An aspartate on a helix was the most distinctive residue of the site on this target, a bacterial aspartyl protease. It offered a negative charge beside a nonpolar stretch of leucine, proline and valine on a neighbouring strand.

The target sequence was: MIQGRFGEEDELFLEVELIAENGLELPVDALLDTGFSGWLAMDSQDLEALDWTYVKQEKMRTAKGEFDFEIYVGKVRIEYLEFDIPVHVGDGVPEILIGRQWLKTRRLVVDMSADILTLEAS

The binder, a nanobody, began as: EVQLVESGGGVVQPGGSLRLSCAASGSTISGYWLAWYRQAPGKQRELVALIKDDDSISSADSVKGRFTISRVNAKDTVYLQMNSLRPEDTALYYCYMFGQVRYRILHYWGQGTLVTVSS

Modelled complex:
């Protein structure tokens, strides 16, 4: 179970570990974005420290139209489990994002009145 | 501009000691993770020791008990105390600084300082 925190504008922040190709395990605050259909998204600047492998380019429809994203293979650790996942990399991605693919196997609980934000395996 | 400058490398006999220093300029080290990596000729760069922003430390099994990482935030400096040196410790040693700032991953490498252990 991951315990998250609410940001100053009620963002859903969860800490995950990114595993870089040089072996460094990088804890980051990631924004849970249910509008994102993938696993993990980041700005191209963030990728430099991780050195992950490029796979392909894909188009994604957003509220601002259709944009090209680069897909990389990344490694994330959640609750001591490692996952090799596709990572969407683009320009102007404001935070490191985690998306709906995680919710296919995990239960999200959000209760702002109780200050509860959790993501746990189900 | 953030720069990391290592110093303290040199030639030493087996069983000897060295202390490496890494001074940061253009940024405080407070809030960052600091690490020492090393690269021997013909080998890949490997993590030697890590000190987190909460001062917790870890080190590679090959150097446990012999090498100690430390930091002095007021001096923006990280250190590696290397004792009981062996020929296999011969490498170029790099300082590395890493953190997440305003939701961005930032990282910096030093230029390296050479440690040679030979009789």

Residues are numbered sequentially along each chain, without an antibody scheme. Every structure and binding outcome described here was computed, and none was measured.

In the starting model that aspartate, Asp46, met Arg104 and Ile105 of the binder's CDR3 loop, while the binder's Trp33, Tyr96, Phe98 and Gln100 lined the target strand from Leu24 to Asp29. Each candidate was made by changing the working design, the best binder up to that point.

## Candidate 1: positions 50 and 104

In the model, phenylalanine in place of Leu50 and leucine in place of Arg104 appeared to leave the binder worse at binding. Arg104 had formed a salt bridge with target Asp46 and hydrogen bonds to the target backbone at Val93 and Pro94, none of which a leucine side chain can make. The binder's Leu50, in CDR2, had only grazed target Leu24. The candidate could not be placed reliably, so blaming the lost arginine is an inference.

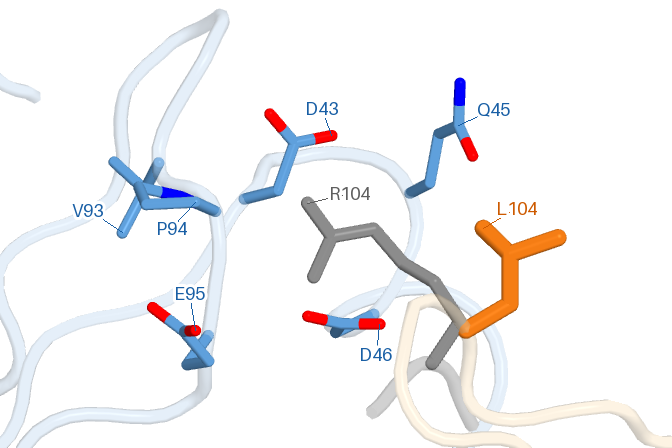
Leucine (new, orange) in place of Arg104 (old, gray), laid onto the earlier pose, with target Asp46, Val93 and Pro94 in blue. These views use one predicted model apiece and draw its polar contacts as dashes; the text follows the consensus of the predictions, so the two can differ.

## Candidate 2: positions 50 and 104

With methionine in place of Leu50 and serine in place of Arg104, the predicted complex was looser than with the working design. No dependable arrangement emerged. Serine can form hydrogen bonds, but it is uncharged and was probably too short to link target Asp46 with the loop around Pro94.

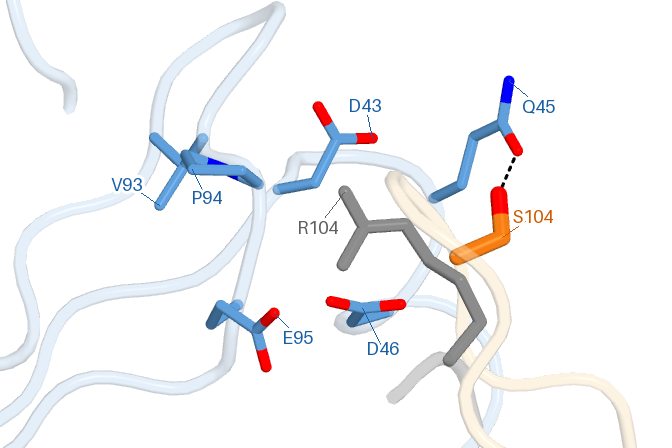
Serine in place of Arg104, beside target Asp46, Val93 and Pro94.

## Candidate 3: positions 103 and 105

Introduced together, arginine in place of Tyr103 and phenylalanine in place of Ile105 were a predicted setback for binding. Tyr103 had rested on target Phe13 and Glu95, and Ile105 had fitted among target Val28, Asp46 and Ile96. A rigid ring may have been too bulky for that space, but the new geometry was uncertain and either change could have been responsible.

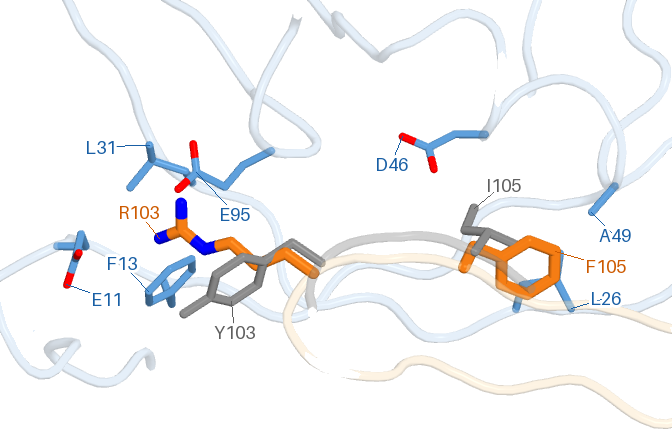
Arginine in place of Tyr103 and phenylalanine in place of Ile105, laid onto the earlier pose near target Phe13, Asp46 and Glu95.

## Candidate 4: positions 96 and 107

For valine in place of Tyr96 and phenylalanine in place of His107, computed affinity was lower. Tyr96 had covered target Leu24, and His107 had lain against Glu48 and Ala49 of the target helix. Valine has less reach than tyrosine, and phenylalanine offers a glutamate no polar partner. Either could have mattered, though the model settled on no trustworthy complex.

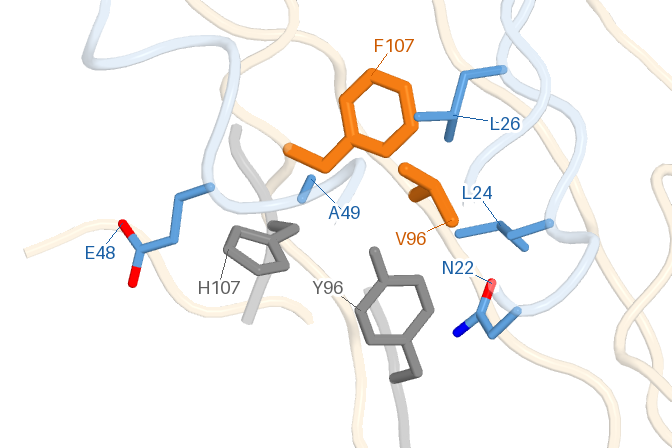
Valine in place of Tyr96 and phenylalanine in place of His107, with target Leu24, Glu48 and Ala49.

## Candidate 5: positions 50 and 100

Carrying isoleucine in place of Leu50 and lysine in place of Gln100, the binder was predicted to bind worse. Gln100 had touched target Val28 and hydrogen-bonded to the backbone of target Asp29. Lysine might seem suited to a nearby aspartate, but a backbone partner may be better served by glutamine's amide. The candidate's placement was too doubtful to confirm this.

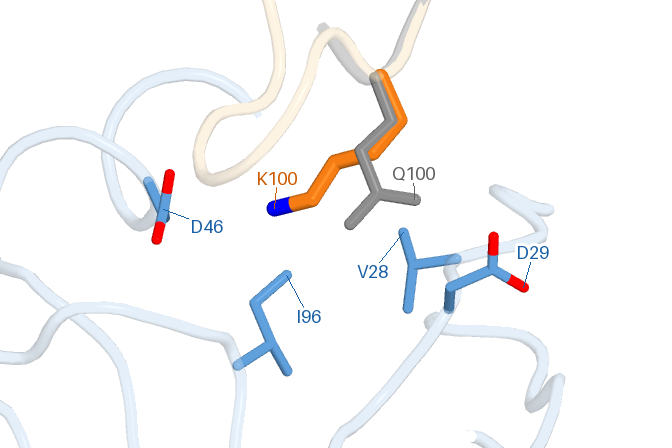
Lysine in place of Gln100, laid onto the earlier pose beside target Val28 and Asp29.

## Candidate 6: positions 98 and 104

Leucine in place of Phe98 and histidine in place of Arg104 appeared to weaken modelled binding. Phe98 had spanned target Leu24 and Leu26, and the new contacts could not be assigned. Histidine, shorter than arginine and mostly neutral, was unlikely to preserve the salt bridge to target Asp46.

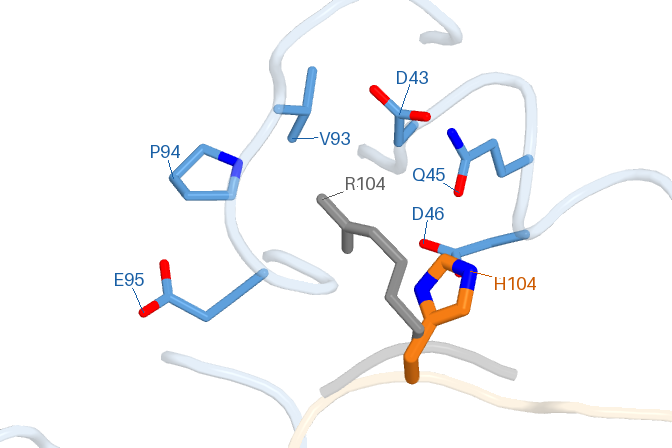
Histidine in place of Arg104, laid onto the earlier pose near target Asp46, Val93 and Pro94.

## Candidate 7: positions 33 and 103

The complex bearing phenylalanine in place of Trp33 and leucine in place of Tyr103 was predicted to be tighter. In CDR1, the smaller ring kept contact with target Pro27 but lost Glu25. Leu103 only brushed the target around Asp29, Asp46 and Glu95, whereas tyrosine had leaned on Phe13 and Glu95. These lighter contacts did not explain the gain. The candidate replaced the starting sequence as the working design.

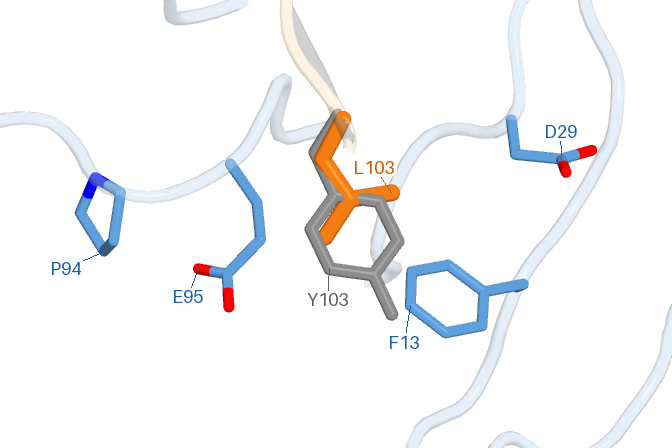
Leucine in place of Tyr103, with target Phe13, Asp29 and Glu95.

## Candidate 8: positions 98 and 99

Introduced into this binder, leucine in place of Phe98 and arginine in place of Gly99 were a large setback for predicted binding. Phe98 had lain on target Leu24 and Leu26, with Gly99 just reaching the latter. A long, charged side chain may have been hard to accommodate by this nonpolar patch, although no reliable structure showed it.

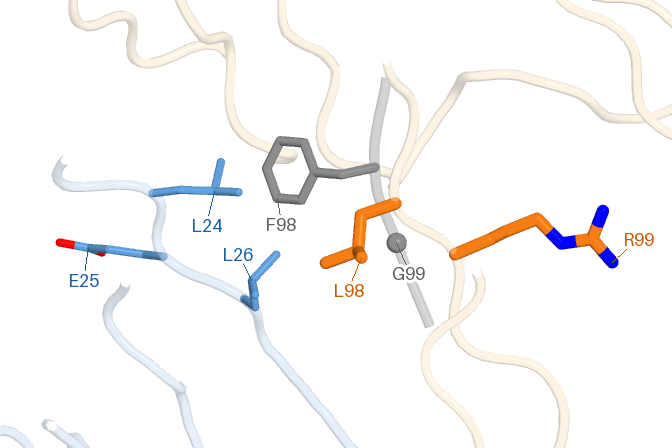
Leucine in place of Phe98 and arginine in place of Gly99, along target Leu24, Glu25 and Leu26.

## Candidate 9: positions 33 and 98

With tryptophan in place of Phe33 and isoleucine in place of Phe98, computed affinity was higher than the working design's. The restored tryptophan spread beyond target Pro27 onto Glu25 and Leu26. Ile98 kept target Leu26 but gave up Leu24, and the binder's Arg104 gained contact with target Asp43. A broad ring and a compact branched neighbour may have shared the strand well. Both changes were carried forward.

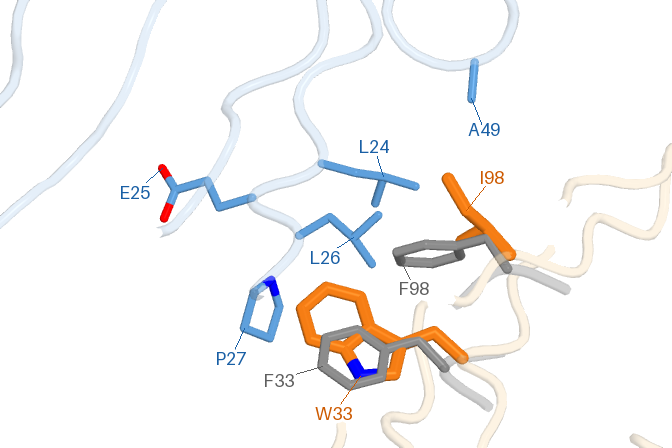
Tryptophan in place of Phe33 and isoleucine in place of Phe98, against target Glu25, Leu26 and Pro27.

## Candidate 10: positions 98 and 104

Carrying leucine in place of Ile98 and glutamate in place of Arg104, the binder was predicted to bind far worse. Ile98 had rested on target Leu26, and Arg104 against target Asp43, Gln45 and Asp46. No credible complex resulted, but a negative charge between those aspartates would probably have turned attraction into repulsion.

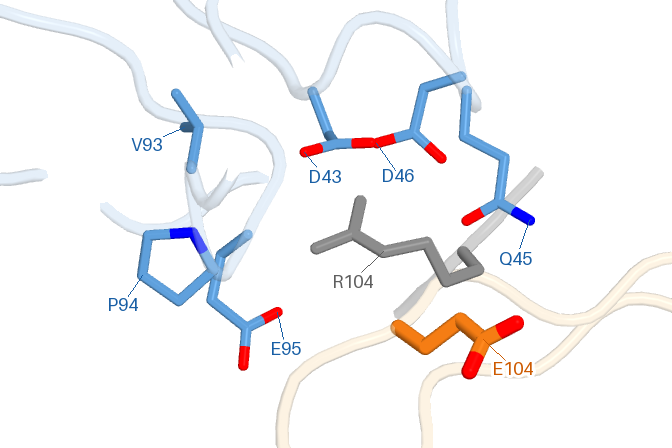
Glutamate in place of Arg104, near target Asp43, Gln45 and Asp46.

## Candidate 11: positions 96 and 103

In the model, histidine in place of Tyr96 and isoleucine in place of Leu103 left the binder much worse at binding. In the working design Tyr96 covered target Leu24, and Leu103 had settled against target Phe13 and Glu95. A smaller, more polar ring may have suited Leu24 poorly, but the placement was uncertain and the isoleucine could have contributed.

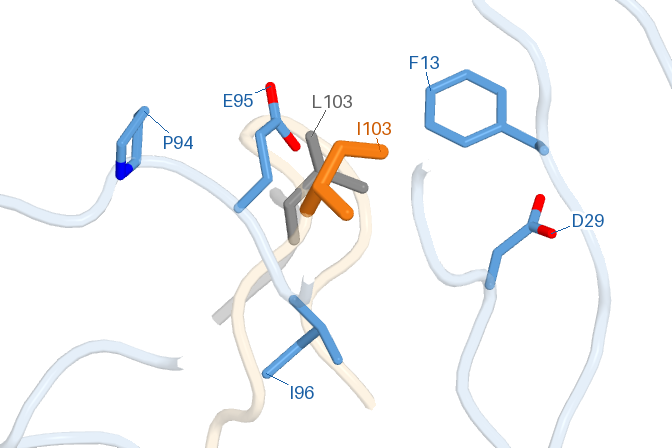
Isoleucine in place of Leu103, beside target Phe13 and Glu95.

## Candidate 12: positions 55 and 103

With glycine in place of Asp55 and tyrosine in place of Leu103, the predicted complex was about as tight as before. Neither residue at position 55, in CDR2, made lasting contact with the target, and tyrosine met target Phe13 and Glu95 just as leucine had. That surface seemed to accept either side chain. The working design was kept unchanged.

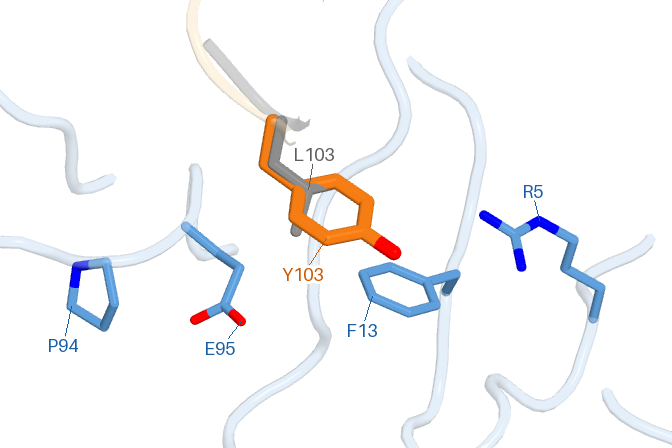
Tyrosine in place of Leu103, beside target Phe13 and Glu95.

## Candidate 13: positions 103 and 105

Together, glycine in place of Leu103 and leucine in place of Ile105 improved predicted binding. Gly103 gave up target Phe13 and only skimmed Glu95 and its surroundings. Leu105 retained the backbone hydrogen bond to target Asp46 and the contact with Ile96, but exchanged the target strand's Leu26 and Val28 for the target helix's Ala49 and Leu50. Leucine's shape may have fitted the helix better, or glycine may have let the loop relax. Both entered the working design.

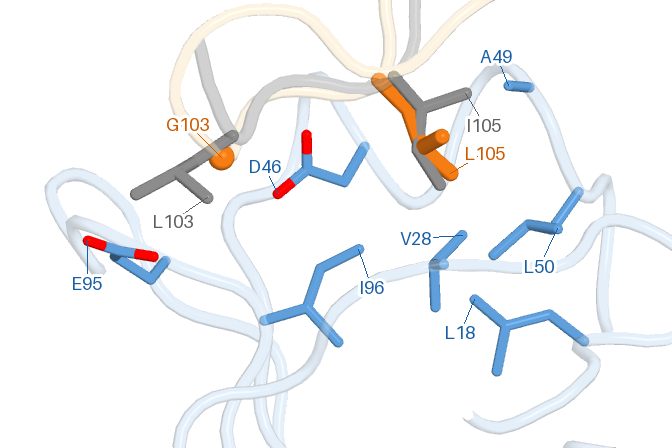
Glycine in place of Leu103 and leucine in place of Ile105, with target Asp46, Ala49, Leu50 and Ile96.

## Candidate 14: positions 96 and 103

For phenylalanine in place of Tyr96 and asparagine in place of Gly103, computed affinity was far lower. Asn103 reached target Phe13 and hydrogen-bonded to Glu95, Arg104 traded packing on target Asp43 for a salt bridge, and Leu105 gained target Leu26. However, Phe96 scarcely met target Leu24, and the binder's framework Leu47 lost it. Uncovering that leucine may have outweighed the new contacts.

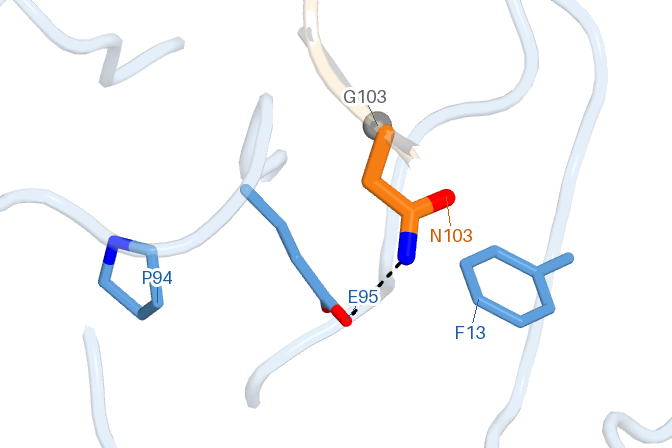
Asparagine in place of Gly103, with target Phe13, Pro94 and Glu95.

## Candidate 15: positions 33 and 98

Carrying serine in place of Trp33 and leucine in place of Ile98, the binder was predicted to bind far worse. Serine touched target Leu24 and hydrogen-bonded to the Glu25 backbone, but lost tryptophan's cover of Leu26 and Pro27. Leu98 met target Leu24 as well as Leu26. The binder's Lys52 gained salt bridges to target Glu17 and Glu25 while nearing the like charge of Arg77. Leu47, Arg104 and Leu105 lost target Leu24, Asp43 and Ala49 respectively, suggesting that polar gains did not repay disturbed packing.

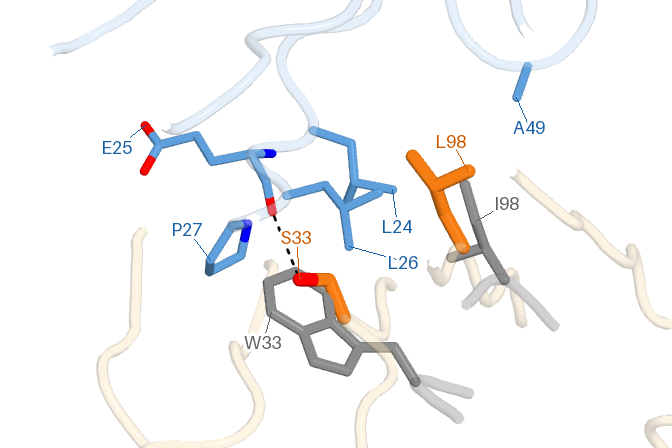
Serine in place of Trp33 and leucine in place of Ile98, along target Leu24 to Pro27.

## The resulting design

Candidate 13 was the best overall, with the sequence: EVQLVESGGGVVQPGGSLRLSCAASGSTISGYWLAWYRQAPGKQRELVALIKDDDSISSADSVKGRFTISRVNAKDTVYLQMNSLRPEDTALYYCYMIGQVRGRLLHYWGQGTLVTVSS

It carried isoleucine in place of Phe98, glycine in place of Tyr103 and leucine in place of Ile105. Its predicted binding was far better than the starting design's, and its interface was modelled with moderate confidence.

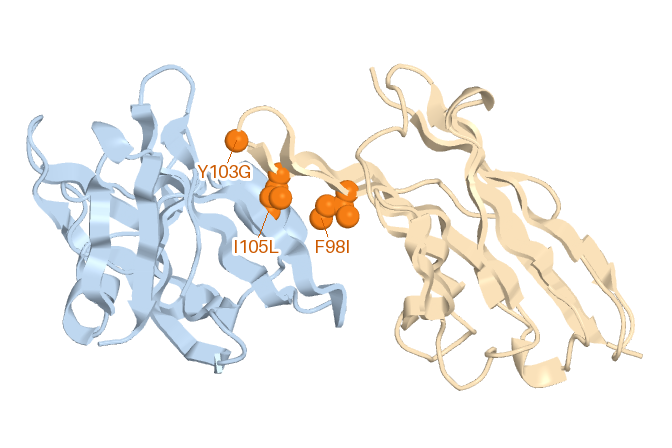
The final complex, with the target pale blue, the binder pale orange and the side chains that differ from the start as orange spheres.

## What the predictions favored

At target Asp46, the predictions favored arginine at binder position 104, supplying both charge and a hydrogen bond to the target backbone, with leucine at 105 against the helix and His107 beside target Ala49. Along the target strand they favored broad Trp33 over Pro27, Ile98 on Leu26, Gln100 at the Asp29 backbone, and the binder's Tyr96, Leu47 and Leu50 around Leu24. Framework Tyr37 added a hydrogen bond to target Asn22, while position 103 needed no side chain.

Because changes came in pairs, individual preferences remained inferences. Still, every candidate that replaced Arg104, Tyr96 or the binder's Leu50, or put leucine at 98, fared worse. The predictions favored avoiding those changes, and preserving nonpolar cover of the strand over trading it for extra salt bridges or hydrogen bonds.